Client: The site on this target, a HIT family protein from Heimdallarchaeum, features a phenylalanine near the end of the chain. How does a 68-residue minibinder fit against it?

The target sequence: MGCSWCDLDNSSNYFIYTSEHFNVYLSEDQSLLGRLILVLNRHASSLSDLTSEEIQDFFSNVKIIEKTLAESFGATMFNWSCLMNNSYKEQPCFPHVHWHCRPPYAHDVSFTGQVFSDPDFAHHYNNKRKLTVSSEVQHMIITSIRTSIKNNFTIL

The starting binder: DEFENALFGLEEVKKGEYKLTILGKKITIPMNEEEKEKIKKFLEKLKKNPEKFLEAGYSEEEVKEIIK

This is the structural model for those sequences.
């Protein structure tokens, strides 16, 4: 097999949770605090190949994720994109449907004593800007997201 | 009860990971024993009191299906 997305599983240090049709991982790049990736559980090379059930599950994840990131970190808005570019950088290529969730912030966010700033808010992303966090901070981000998700199932 | 089981559930799929089902929607997420017990009690409460779903953020359409 040549598809790295197909090989990614729940043992990843980036893993957050699995829905019926997507595995959800924290992005290595935390220039936008809480940025994450939804990866389709089966190999499909284009959005047009998704089943109705997969499409519905994607939007169920949108509701969960947007509420969670707003509550955990104060995210101002959400940009969702299925960007396939990296799958085509090597030959042979194995494109696999995945969605980025980028949560821009209109304000600075303090998390674990570290301040996260979004100087490009409401503008085009700076492709050169990347923020890698320590494994401890990464774990804290994931834990905060997981806790918020679990709490939202028990709102009462 | 088969109807209720299809709509609600909490199942350990491997050590420390649970499949949570609410209204047929499923996620699998790590949780500890305290979180598991809290969610279990919440699911039991929802099964007994369907009107509480509106307070938990479910739509009127979803509650109507539950009460039906």

Consultant: That is the target's Phe153, and the binder's Leu20, Ile22, Ile27 and Phe42 gather around it. The binder's third strand runs alongside a target strand, while its second helix lies against the target's Lys150 and Thr154. All structures and binding effects here are inferred by computation, not observed in experiments.

Client: What happens with isoleucine in place of Pro30 and phenylalanine in place of Ile39?

Consultant: The modelled interaction gets much weaker, with no reliable pose. In the starting design, Pro30 on the third strand rests against the target's Phe15 and Arg146, and its backbone hydrogen-bonds to the target's Lys150. Ile39, in the second helix, meets the target's Lys150 and Thr154. Losing proline's rigidity or crowding the helix could each be responsible.

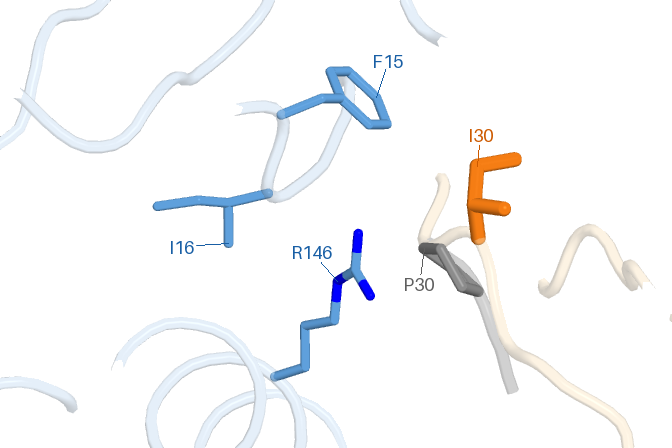
Isoleucine in place of Pro30 near Phe15, Ile16 and Arg146, with the old side chain gray, the new one orange and target residues blue. Only one of the repeated predictions is pictured each time, with dashes for its possible hydrogen bonds; the text goes by what most predictions agree on, which may be fewer bonds.

Client: And leucine in place of Glu35, with methionine in place of Leu46?

Consultant: This mutant underperforms badly in silico and cannot be placed with confidence. Both positions are in the second helix. Glu35 forms a salt bridge with the target's Lys150, which leucine cannot do, whereas Leu46 only grazes the target's Leu156. I suspect the lost charge pair.

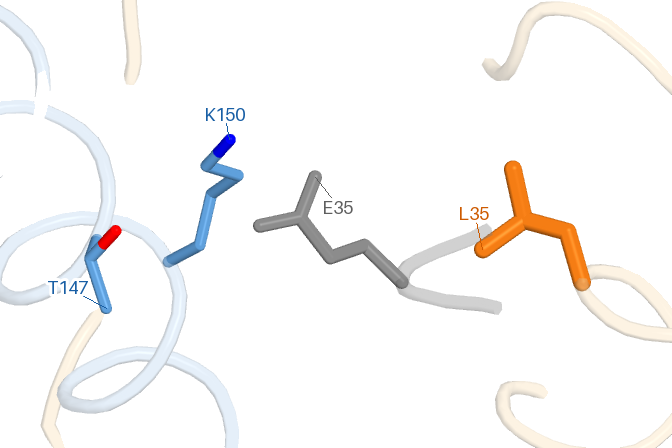
Leucine in place of Glu35, overlaid on the earlier pose, near the target's Thr147 and Lys150.

Client: What about tyrosine in place of Glu35 and lysine in place of Ile39?

Consultant: That is expected to reduce affinity sharply, and no dependable pose emerges. The salt bridge is again impossible, and a positive charge replaces a hydrophobic neighbor of the target's Lys150, so repulsion may add to the cost.

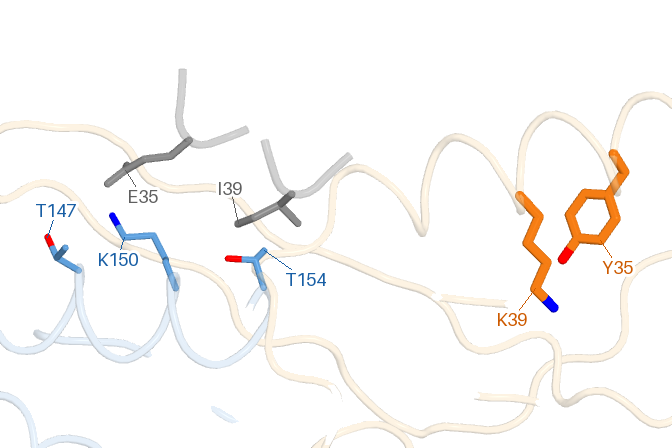
Tyrosine in place of Glu35 and lysine in place of Ile39, overlaid on the earlier pose, near the target's Thr147, Lys150 and Thr154.

Client: On the third strand, how do tyrosine in place of Ile27 and tryptophan in place of Pro30 fare?

Consultant: They underperform by a wide margin in silico, leaving the binding geometry uncertain. Ile27 nestles among the target's Tyr17, Ser19 and Phe153. Large rings there and at Pro30 may not fit so close to the target.

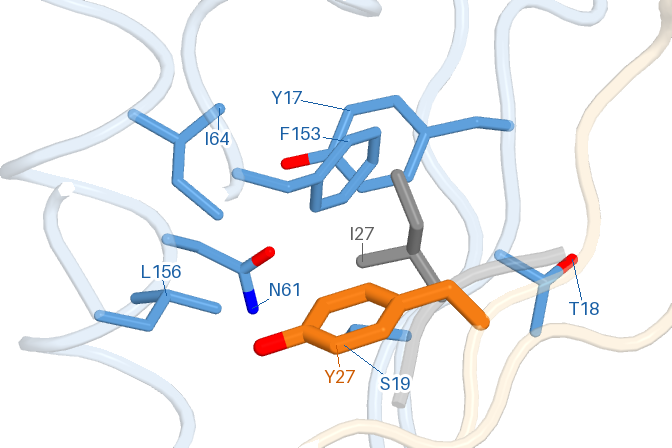
Tyrosine in place of Ile27, with target residues including Tyr17, Ser19 and Phe153.

Client: Suppose we take arginine in place of Leu20 and aspartate in place of Thr28.

Consultant: The modelled interaction becomes far weaker, without a trustworthy pose. Leu20, on the second strand, gives the target's Phe153 a hydrophobic partner, and Thr28 pairs backbone to backbone with the target's Thr18. Aspartate suits strands poorly and arginine brings charge to a nonpolar contact, so either could be the cause.

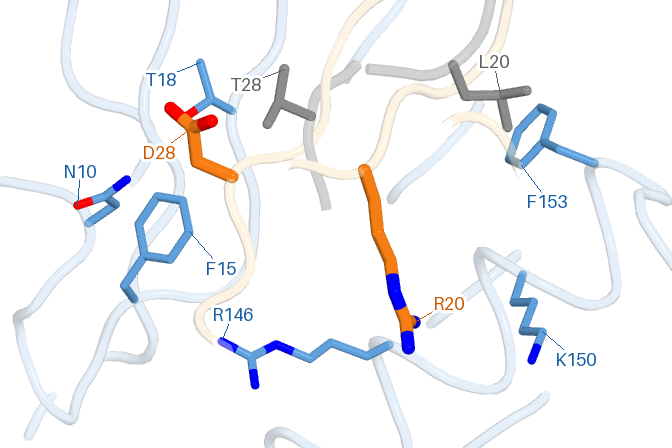
Aspartate in place of Thr28 and arginine in place of Leu20, with target residues including Thr18, Lys150 and Phe153.

Client: What of glutamine in place of Glu35 and serine in place of Glu55?

Consultant: A large drop in affinity is expected, and the pose is again unresolved. Glu55, in the third helix, has no lasting contact with the target. Glutamine keeps the shape of Glu35 without its charge, which points to the salt bridge, though serine could act indirectly.

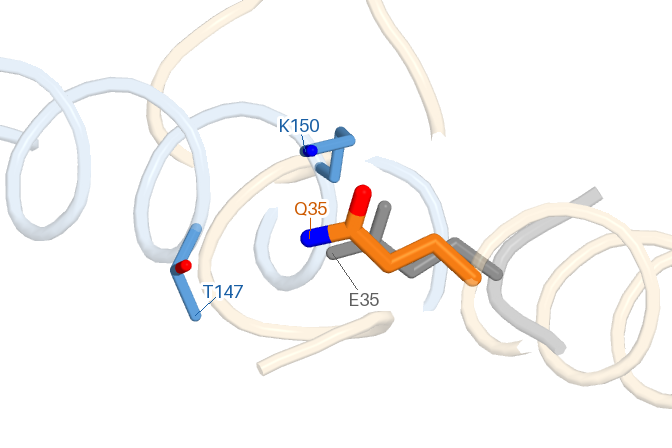
Glutamine in place of Glu35, overlaid on the earlier pose, near the target's Thr147 and Lys150.

Client: How about serine in place of Ala6 and phenylalanine in place of Glu17?

Consultant: This mutant outperforms the starting design in silico and becomes the current lead. On the second strand, Glu17 only brushes the target's Asn10 and Phe15, while Phe17 packs against both. The binder's Lys14 also gains a hydrogen bond to that asparagine. Position 6, in the first helix, stays clear of the target. Shedding the charge at 17 may matter as much as adding the ring, and serine's share is unknown.

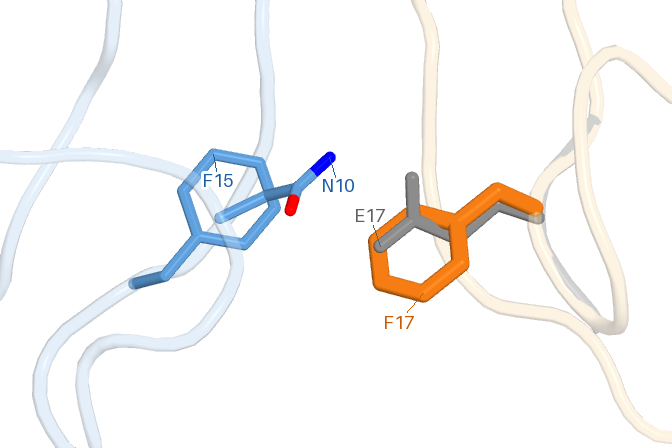
Phenylalanine in place of Glu17, beside the target's Asn10 and Phe15.

Client: From there, what do valine in place of Thr28 and serine in place of Pro30 do?

Consultant: They make the modelled interaction much weaker, and no pose is convincing. Valine could in principle keep the backbone pairing with the target's Thr18. That makes me suspect the loss of Pro30, whose ring meets the target's Arg146 and may hold the backbone toward its Lys150.

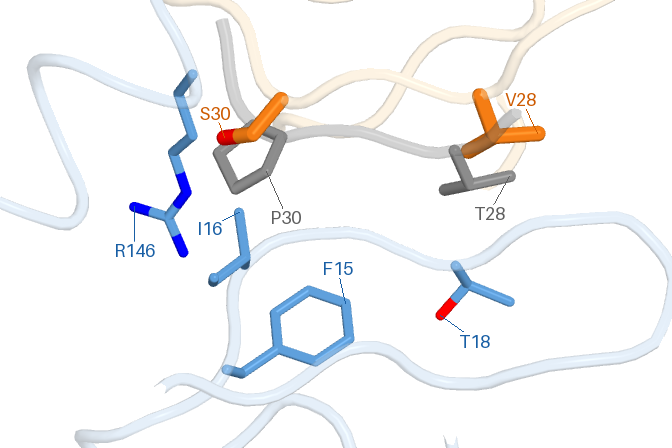
Serine in place of Pro30 and valine in place of Thr28, overlaid on the earlier pose, near the target's Phe15, Thr18 and Arg146.

Client: And alanine in place of Phe17, with arginine in place of Pro30?

Consultant: Affinity is expected to fall steeply, with no credible pose. Alanine gives up the ring that meets the target's Asn10 and Phe15, and arginine brings a positive charge near its Arg146. The effects cannot be separated.

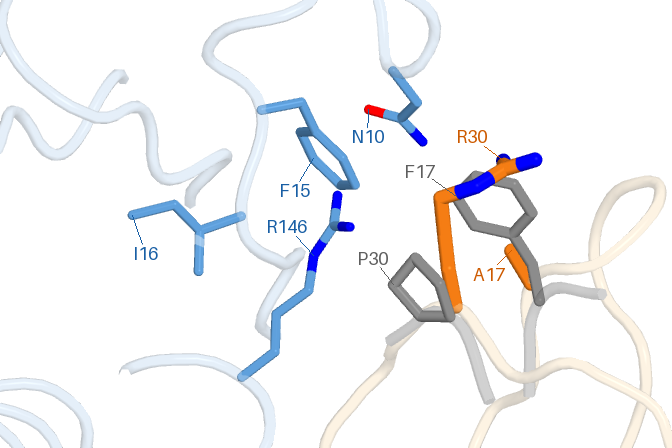
Arginine in place of Pro30 and alanine in place of Phe17, near the target's Asn10, Phe15 and Arg146.

Client: What about tyrosine in place of both Ile22 and Ile29?

Consultant: In silico, that falls far short of the current lead and yields no reliable pose. Ile22, on the second strand, touches the target's Phe153. Ile29, on the third, is enclosed by the target's Tyr17, Arg146, Ile149 and Lys150, so it seems the likelier place for a ring to clash.

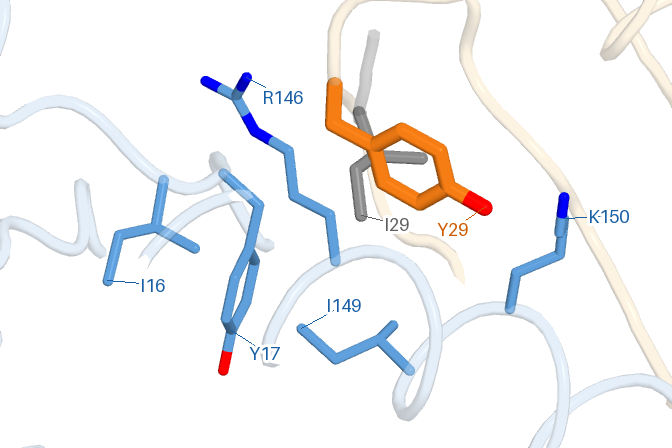
Tyrosine in place of Ile29, among the target's Tyr17, Arg146, Ile149 and Lys150.

Client: How do phenylalanine in place of Leu20 and valine in place of Pro30 compare?

Consultant: The modelled interaction weakens greatly, and the binder's placement is uncertain. Both substitutions stay hydrophobic, so that alone is evidently not enough. The ring may crowd the target's Phe153, or valine may lack the backbone constraint proline provides.

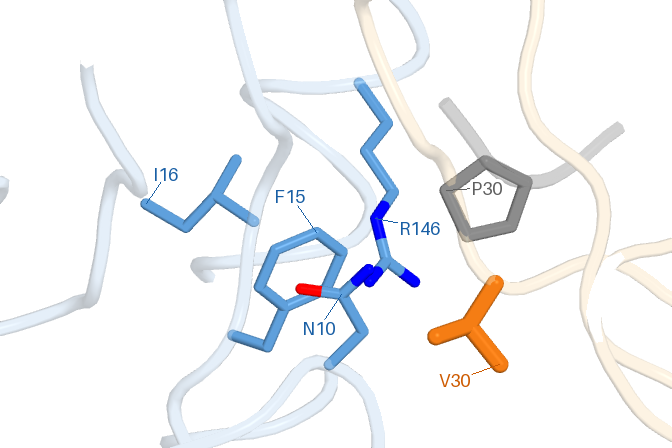
Valine in place of Pro30, near the target's Phe15, Ile16 and Arg146.

Client: Take histidine in place of Phe17 and tyrosine in place of Lys38.

Consultant: Expected affinity is about the same, so the current lead stays. Histidine keeps the packing against the target's Asn10 and Phe15. In the second helix, Lys38 only skims the target's Asn151 and Thr154, and tyrosine finds no steady partner. The binder's Ile22 picks up the target's Thr154, without evident benefit.

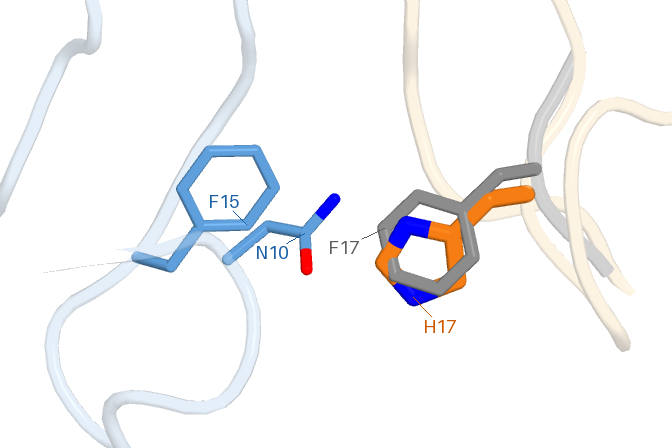
Histidine in place of Phe17, beside the target's Asn10 and Phe15.

Client: And glutamine in place of Phe17, with phenylalanine in place of Ile22?

Consultant: The mutant performs on a par with the current lead in silico and is not carried forward. Gln17 hardly reaches the target's Asn10, Phe22 meets the target's Phe153 as isoleucine does, and Pro30 regains the target's Phe15. A ring at 17 thus appears dispensable, unless the other changes compensate.

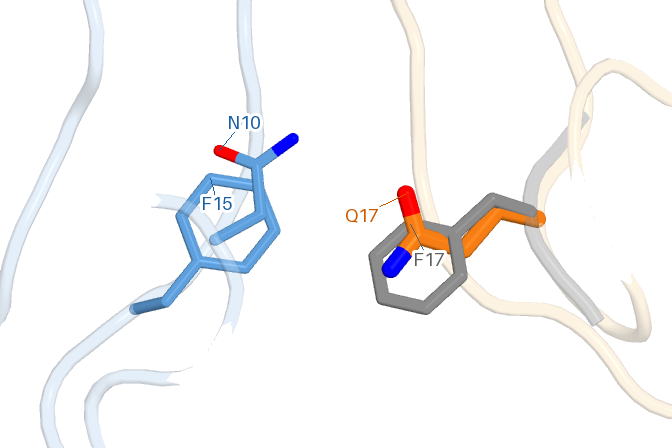
Glutamine in place of Phe17, beside the target's Asn10 and Phe15.

Client: What happens with lysine in place of Ile22 and leucine in place of Lys40?

Consultant: The modelled interaction gets stronger, and this becomes the current lead. Lys22 still lies against the target's Phe153 and adds hydrogen bonds to the backbone of its Asn152 and Ile155. Lysine plausibly suits this spot because its hydrocarbon stem covers the ring while its amine reaches carbonyls at the helix end. Position 40, in the second helix, makes no steady target contact, but could help indirectly. The binder's Ile39 and Leu43 gain the target's Phe153 as Ile27 loses it, and Pro30 picks up the target's Phe15.

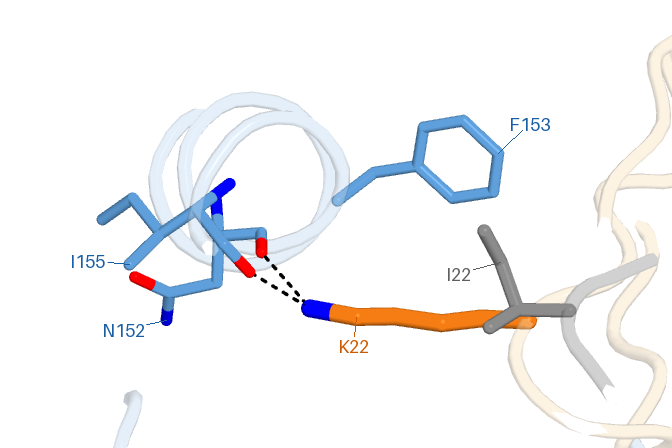
Lysine in place of Ile22, with the target's Asn152, Phe153 and Ile155.

Client: What about tyrosine in place of both Phe8 and Phe17?

Consultant: The modelled interaction is essentially unchanged, and the current lead stands. Position 17 meets the target's Asn10 either way. Phe8, in a loop, grazes the target's Phe153, and tyrosine also grazes its Leu156, while the binder's Tyr58 loses that leucine. Neither added hydroxyl shows a hydrogen bond to the target.

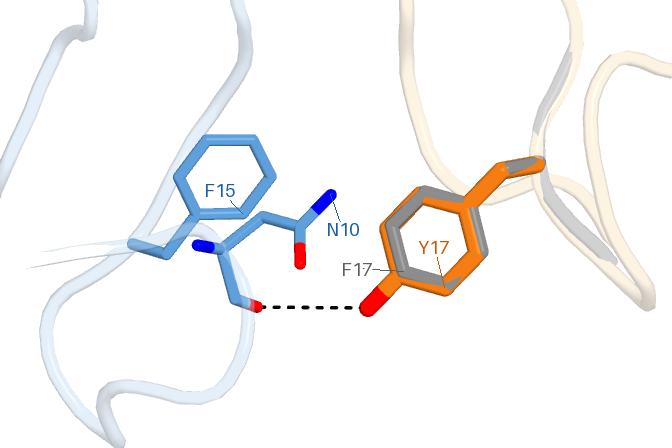
Tyrosine in place of Phe17, beside the target's Asn10 and Phe15.

Client: And methionine in place of Thr21, with glutamine in place of Phe42?

Consultant: That is expected to reduce affinity greatly, and no firm pose is found. Thr21, on the second strand, scarcely touches the target's Phe153, whereas Phe42, in the second helix, spans the target's Phe153, Thr154 and Leu156. Glutamine may lose that packing with nothing in return, or methionine may disturb the strand.

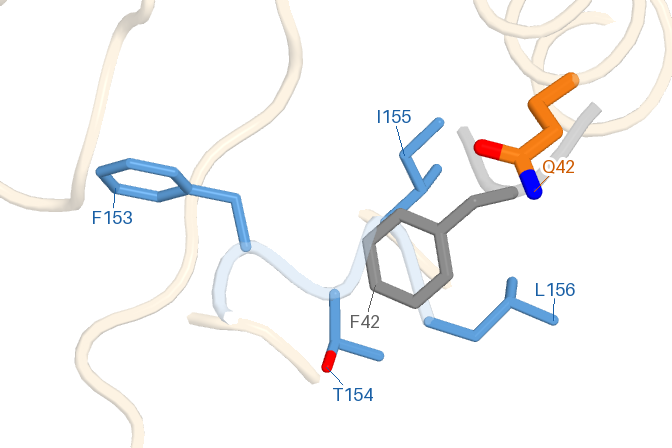
Glutamine in place of Phe42, near the target's Phe153, Thr154 and Leu156.

Client: How do threonine in place of Phe42 and asparagine in place of Leu46 fare?

Consultant: They are expected to enhance affinity, and both are kept. Thr42 touches only the target's Thr154. Asn46 retains leucine's contact with the target's Leu156 and adds a hydrogen bond to the backbone of Thr154. The binder's Phe8, Leu20 and Lys25 gain the target's Leu156, Lys150 and Phe153, respectively. Meanwhile the binder's Ile39 and Leu43 lose Phe153, and its Lys38 loses a hydrogen bond to the target's Asn151. The new bond and repacking may offset the missing ring, but neither substitution can be credited alone.

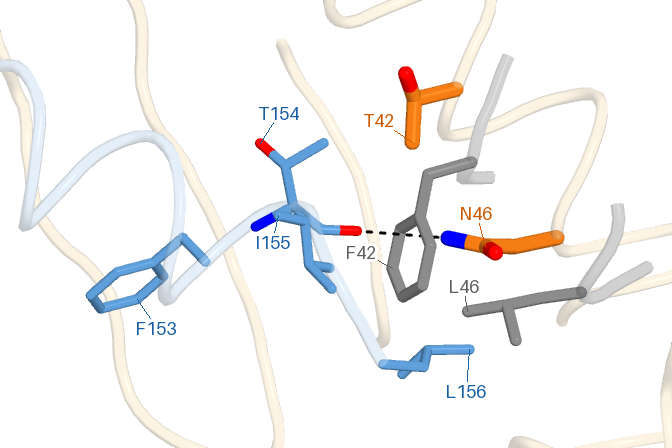
Threonine in place of Phe42 and asparagine in place of Leu46, near the target's Phe153, Thr154, Ile155 and Leu156.

Client: Which design comes out best overall?

Consultant: That mutant, which carries Ser6, Phe17, Lys22, Leu40, Thr42 and Asn46. It far outperforms the starting design in silico, with a confidently predicted interface.

Its sequence: DEFENSLFGLEEVKKGFYKLTKLGKKITIPMNEEEKEKILKTLEKNKKNPEKFLEAGYSEEEVKEIIK

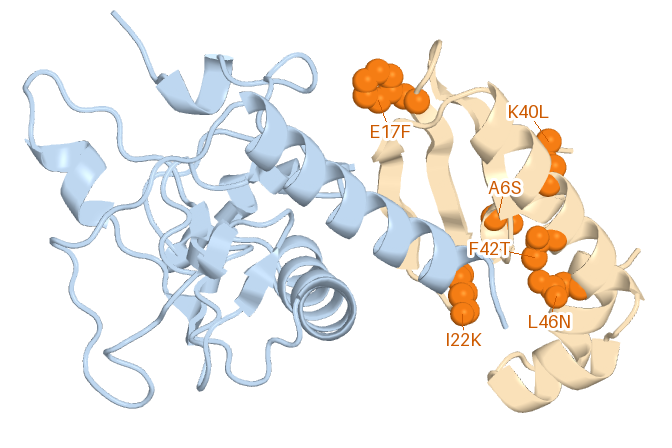
The final complex, with the target pale blue, the binder pale orange and side chains that differ from the start as orange spheres.

Client: So what does this target want from a binder?

Consultant: The predictions favor a strand paired with the target's Thr18 through the binder's Thr28, with compact hydrophobic residues at 27 and 29 and proline at 30. They favor glutamate at 35 for the target's Lys150, leucine at 20 against its Phe153, and isoleucine at 39 by its Thr154. Around the target's C-terminal end, they favor side chains that both pack and hydrogen-bond to backbone, namely Lys22 and Asn46, the latter alongside Thr42. Binder position 17 accepts several uncharged side chains.

They disfavor replacing Pro30, removing the charge of Glu35, putting large rings into the third strand, and adding positive charge near the target's Arg146 and Lys150. Every substitution comes paired with another, so the recurring patterns at 30 and 35 are the firmest guides.